Designing an antibody Fv against the biopolymer transporter ExbD

Target, ExbD from Actinomycetota (possibly a single domain): MPERYDLRAMQYGPDPMMFFEDTFNRISAELNPGQEATVVVNPEKMNEPVAQIANLAEASGLSVIMVRETASDEAVIEVKKRAA

Starting Fv: VH: DVQLQESGPSLVKPSQTLSLTCSVTGDSITSDAWSWIRKFPGNRLEYMGYVYPSGNALYNPSLKSRISITRDTSKNQYYLDLNSVTTEDTATYYCANLNLDYWGQGTLVTVSA VL: DIVLTQSPATLSVTPGNSVSLSCRASQSVRKKLHWYQQKSHESPRLLIKAATERMSGIPSRFSGSGSGTDFTLSINSVETEDFGMYFCQQQHGVTWTFGGGTKLEIK

Here is the predicted structure of the unmutated complex.
């Protein structure tokens, strides 16, 4: 069962790259190898492209499966924790 | 510093597959995601798509039925395949990182019978 | 798709004078707009990211402004090495587009 992390209401702070780097590290630590998750973000709260945000998941041991825009204030990043 | 270099044929016949290689030096391709961009005659730029370190790629919807972007981490290279080309695919093709702050020199590909 | 309209298409200027290049988006891209320079026989170079952030190594005579739909690249005291093409690009959402370009040429 994919986990769901809805981050749209969170404060990303003055450095969204740092916020998401920390957040993907925590998500990765919570997932089991091979487990999928859906991460939902609000692109209007940051200047960085969603693709760049998703790339931080790659550095945290999560493989990016899909990035898609579902609304102007909603983008979905699907990830999978890499097998050990 | 990161350097990118495109390679491949400069002439492709219509209906064939255009295949290009980007060789990356100065860093591992697993440290970023990697893009293909093309510039048509008349100075129009088009973002074609990109590939993540894990190998998953995302494409411009206008190309999605014809495009494939892949990578080979052991060679530190990534690739563009564009199927069923026409003369309208004549362009200079660039490789770049995801954020487009590192670019290759570009390679002109002409599609002509 | 978000259309970026750059104007003017060609801008002729005497070195030493200042110029402004316009980029207008068909819908808001907030500050997710970037400016590139491409000189003859060279690859594009990122000048300004996120509407206003000058990249390292870019001369201070280049500056960007705007948000939403209206964006400007300003070049104070144009130098001979500045002639070439200038493109804007938006990265709002997951579908990215470029403007048609402004050619900066010697008057």

The site comprised the target's Pro43–Pro49 loop, the Val50–Glu58 helical stretch, and the Ser63–Glu69 strand region leading to Ser72. Numbering is sequential along each chain, not by an antibody scheme. All structures and binding outcomes here were computed, not measured. Each variant was built on the baseline, the best design up to that point.

The first variant combined heavy-chain N99D with light-chain R30D/K32Y. Asn99 had rested against target Gln52, while Arg30 and Lys32 had hydrogen-bonded to the backbone of target Glu44 and Pro43, respectively. The predicted result was a large setback. No reliable pose emerged. Trading positive charge for negative near the target's acidic loop may have contributed.

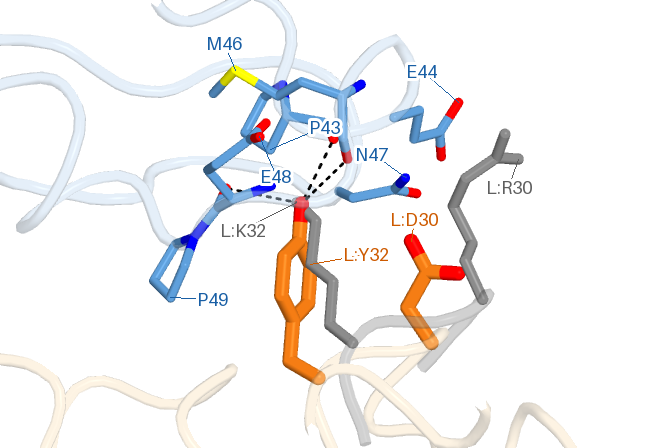
Light-chain R30D/K32Y by target Pro43, Glu44 and Asn47, with old side chains gray, new ones orange and target residues blue. Only one of the repeated predictions is pictured each time, with dashes for its possible hydrogen bonds; the text goes by what most predictions agree on, which may be fewer bonds.

Heavy-chain A33T came with light-chain K31T/K32L. Ala33 had grazed target Asn55, and both lysines had contacted target Asn47. Predicted affinity sank far below the baseline. The complex could not be modelled with confidence, though leucine cannot supply Lys32's side-chain hydrogen bond.

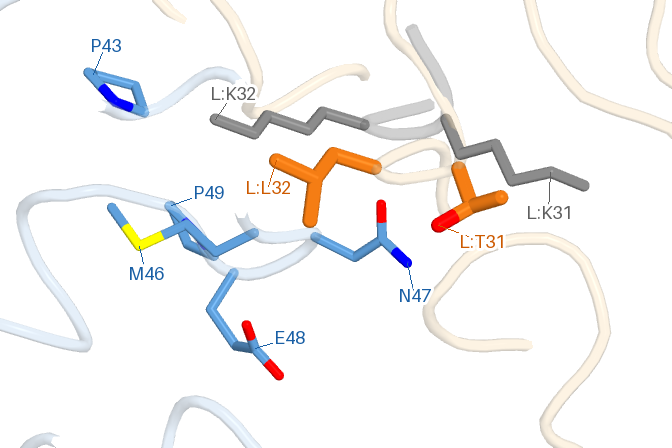
Light-chain K31T/K32L by target Pro43 and Asn47.

Heavy-chain Y52F removed a hydroxyl from a tyrosine that had hydrogen-bonded to the backbone of target Ala51 and contacted Ala54, Asn55, Glu58 and Val64. The binder was expected to bind more tightly, and this became the baseline. Phe52 lost the bond but kept the other contacts and reached target Val67. A plain ring probably suited this largely nonpolar patch between helix and strand. Elsewhere, light-chain Arg30 gained a hydrogen bond to target Asn47, and heavy-chain Asn99 lost contact with target Gln52.

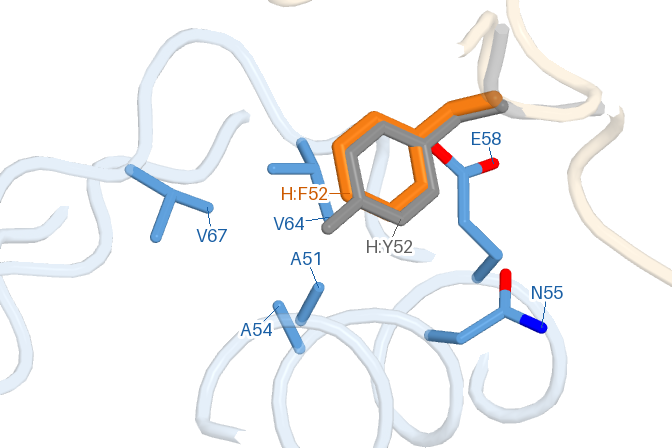
Heavy-chain Y52F among target Ala51, Ala54, Val64 and Val67.

Heavy-chain Y50H/L98Y and light-chain W96D replaced residues that had all touched target Ala51. Modelled affinity stood far below that of the baseline. There was no dependable pose to inspect, but surrounding a small nonpolar side chain with more polar groups, including a charge, was plausibly costly.

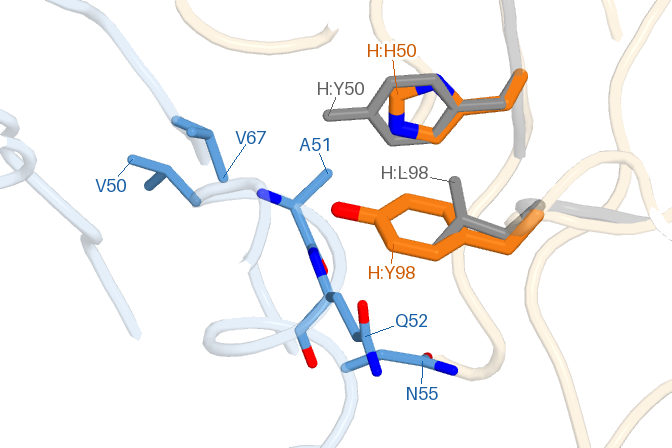
Heavy-chain Y50H/L98Y laid onto the earlier pose, near target Ala51 and Asn55.

Heavy-chain N56V/L98I was paired with light-chain Q91D. Asn56 had hydrogen-bonded to the backbone of target Val64, Leu98 had contacted target Ala51 and Asn55, and Gln91 had lain against target Pro49. The prediction was a major setback. The Fv had no convincing placement, leaving the cause unresolved.

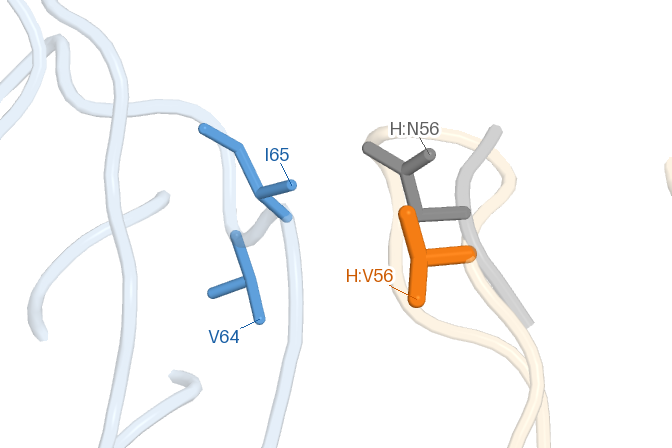
Heavy-chain N56V by target Val64 and Ile65.

Heavy-chain N56V/L58I came with light-chain V94L. Asn56 had bonded to target Val64, Leu58 had touched target Val67, and Val94 had touched target Arg68. Predicted affinity rose far above the baseline, and all three replacements were carried forward. Val56 met target Ile65, Leu94 reached both Val67 and Arg68, and Ile58 only brushed Val67. Heavy-chain Ser54 took over bonding to the backbone of target Val64, while Phe52 exchanged contact with target Glu58 for Ala51. Better nonpolar coverage of the strand was a likely reason, though no replacement was isolated. N56V was evidently tolerable, pointing to L98I or Q91D in the previous variant.

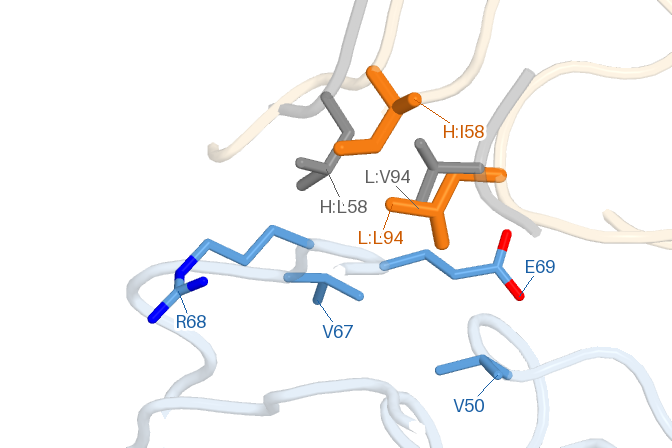
Heavy-chain L58I and light-chain V94L by target Val67 and Arg68.

In heavy-chain D32L/F52W/N99D, Asp32 and Asn99 had been hydrogen-bonded to target Asn55 and Gln52, respectively, and Phe52 had covered the helix–strand patch. The binder was expected to bind much less tightly. Trp52 kept the ring's contacts and bonded to target Asn55 and the Ala51 backbone, and the heavy-chain Ala33 backbone also bonded to Asn55. However, Leu32 and Asp99 scarcely reached their partners. Losing the original polar pairs, or accommodating a larger ring, may have outweighed the gains.

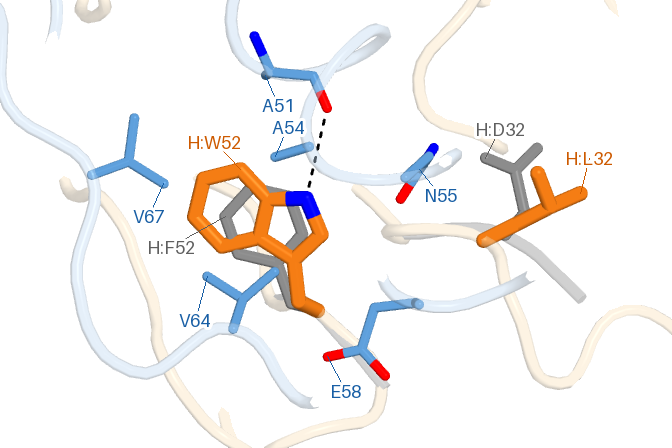
Heavy-chain D32L/F52W by target Ala51 and Asn55.

Heavy-chain F52T/L98T was joined by light-chain R30Y. Phe52 and Leu98 had both contacted the target helix, and Arg30 had bonded to target Glu44's backbone. Computed affinity stood well below the baseline's. No trustworthy pose was found. The small threonines probably left the helix poorly covered.

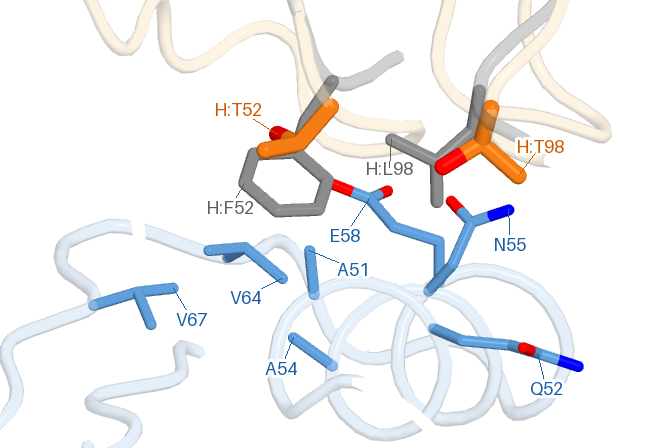
Heavy-chain F52T/L98T laid onto the earlier pose, near target Ala51, Gln52 and Val64.

Heavy-chain S31Y/F52P/N99R replaced a serine at the edge of target Asn55, the ring over the nonpolar patch, and the partner of target Gln52. This was predicted to be a severe setback. The binding mode was uncertain, but proline would both remove the ring and constrain the CDR-H2 backbone.

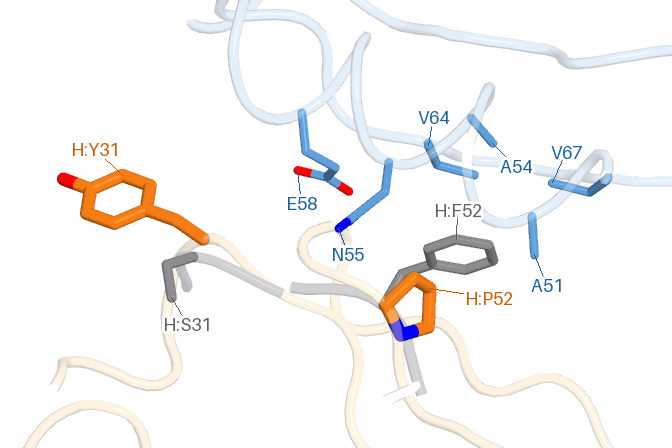
Heavy-chain S31Y/F52P laid onto the earlier pose, near target Ala54, Asn55 and Val64.

Heavy-chain P53N changed a proline resting against target Glu58. Affinity probably stayed level with the baseline, which was retained. Asn53 kept the contact and added a hydrogen bond to Glu58, and heavy-chain Ser54 moved against target Val64. The new bond may merely have offset lost rigidity or displaced water.

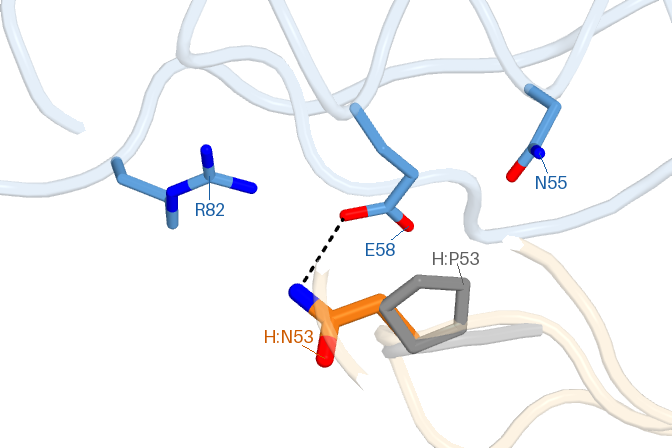
Heavy-chain P53N by target Glu58.

Light-chain H92K replaced a histidine with no consistent target contact. Tighter binding was predicted, and the variant became the baseline. Lys92 only grazed target Ser72, so direct contacts did not explain the gain. Attraction to the acidic target was one possibility.

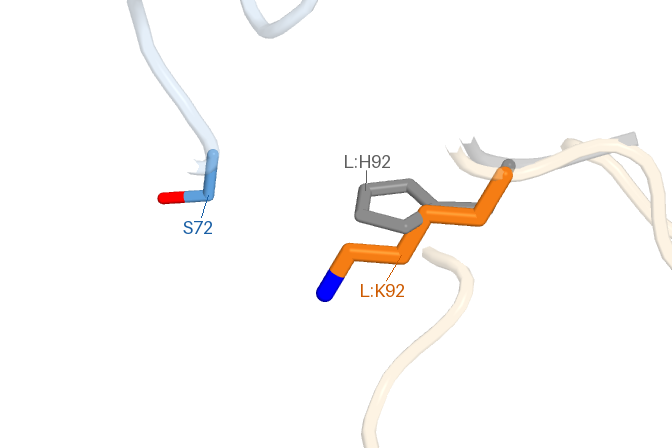
Light-chain H92K near target Ser72.

Heavy-chain A33K/F52H accompanied light-chain Q91L. Ala33 had skimmed target Asn55, Phe52 had spanned helix and strand, and Gln91 had touched target Pro49. Modelled affinity stood far beneath the baseline's. No pose was reliable. A polar ring on the nonpolar patch, or crowding by lysine, could have been responsible.

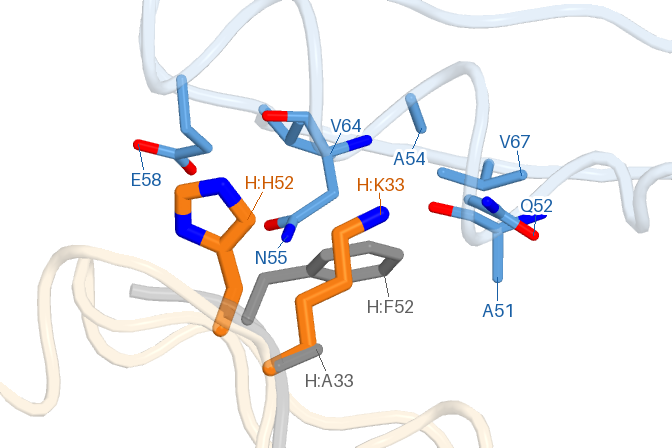
Heavy-chain A33K/F52H laid onto the earlier pose, near target Ala51, Asn55 and Val64.

Heavy-chain N99D was combined with light-chain K32R/G93A. Asn99 had bonded to target Gln52, Lys32 had bonded to target Pro43's backbone, and Gly93 had lightly touched target Glu69. The predicted outcome was a large setback. Yet Asp99 kept its bond, Ala93 stayed near Glu69, Arg32 bonded to the backbone of target Pro43, Met46 and Asn47, and light-chain Arg30 formed a salt bridge with target Glu44. These contacts did not account for the loss. Every variant with N99D fared badly, suggesting a cost for negative charge there, though it was never tested alone.

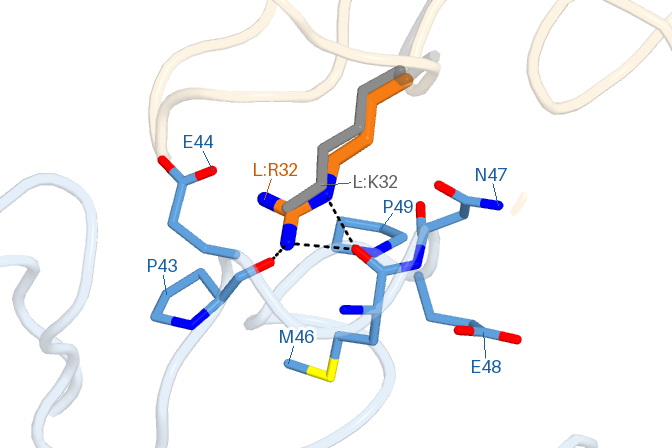
Light-chain K32R by target Pro43, Met46 and Asn47.

Heavy-chain S31R/A33S came with light-chain R30E. Ser31 and Ala33 had just reached target Asn55, and Arg30 had bonded to target Glu44's backbone. Predicted affinity stayed about level, and the baseline stood. Arg31 made no lasting contact, Ser33 hydrogen-bonded to Asn55, and light-chain Lys32 gained a bond to target Met46's backbone. These bonds may have offset repulsion between Glu30 and target Glu44. Positive charge at light-chain position 30 thus appeared dispensable.

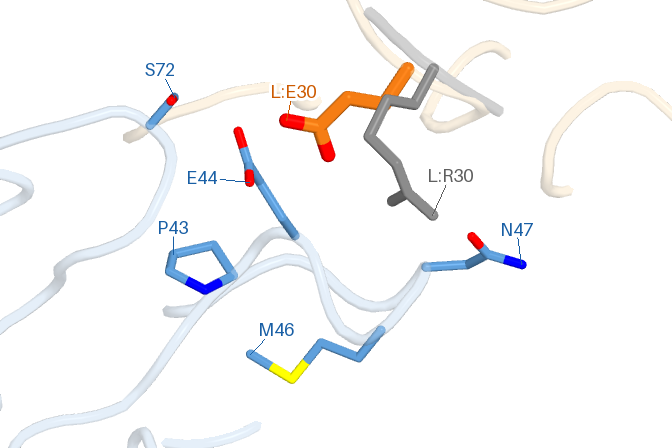
Light-chain R30E by target Glu44.

Heavy-chain S54K replaced a serine that had hydrogen-bonded to target Glu58, through both backbone and side chain, and to target Val64's backbone. The binder was expected to bind far less tightly. Lys54 kept only the contact with target Ser63 and formed no salt bridge with Glu58. The position apparently needed serine's short reach more than a complementary charge.

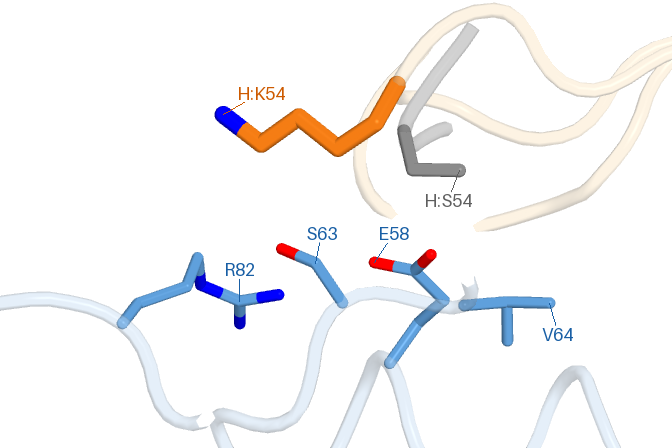
Heavy-chain S54K by target Glu58, Ser63 and Val64.

The best design carried heavy-chain Y52F/N56V/L58I and light-chain H92K/V94L. It had a confidently modelled interface and was predicted to bind far better than the starting Fv.

Final Fv: VH: DVQLQESGPSLVKPSQTLSLTCSVTGDSITSDAWSWIRKFPGNRLEYMGYVFPSGVAIYNPSLKSRISITRDTSKNQYYLDLNSVTTEDTATYYCANLNLDYWGQGTLVTVSA VL: DIVLTQSPATLSVTPGNSVSLSCRASQSVRKKLHWYQQKSHESPRLLIKAATERMSGIPSRFSGSGSGTDFTLSINSVETEDFGMYFCQQQKGLTWTFGGGTKLEIK

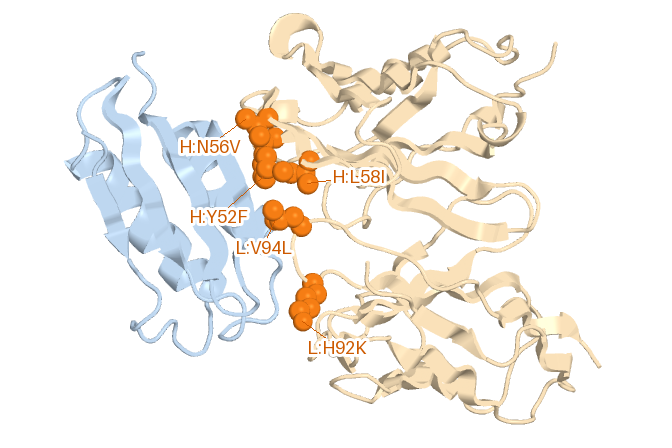
The final complex, with the target pale blue, the binder pale orange and side chains that differ from the start as orange spheres.

The predictions favored nonpolar coverage of the target's helix and strand: phenylalanine at heavy-chain 52 over target Ala51, Ala54, Val64 and Val67, with aliphatic heavy-chain Val56 and light-chain Leu94 on target Ile65 and Val67. Heavy-chain Tyr50 and Leu98 and light-chain Trp96 enclosed target Ala51. Around these, the models favored short polar partners: heavy-chain Ser54 for target Glu58 and Val64, Asp32 for target Asn55, and Asn99 for target Gln52. Lysine suited light-chain 92, and light-chain Lys32 held the target loop's backbone, while heavy-chain 53 and light-chain 30 tolerated change.

The clearest thing to avoid was a long side chain such as lysine at heavy-chain 54. Replacing heavy-chain Phe52 or Leu98, charging heavy-chain 99, and altering light-chain Lys32 or Gln91 also looked unfavorable, though only combined replacements tested these. Extra hydrogen bonds did not reliably raise predicted affinity.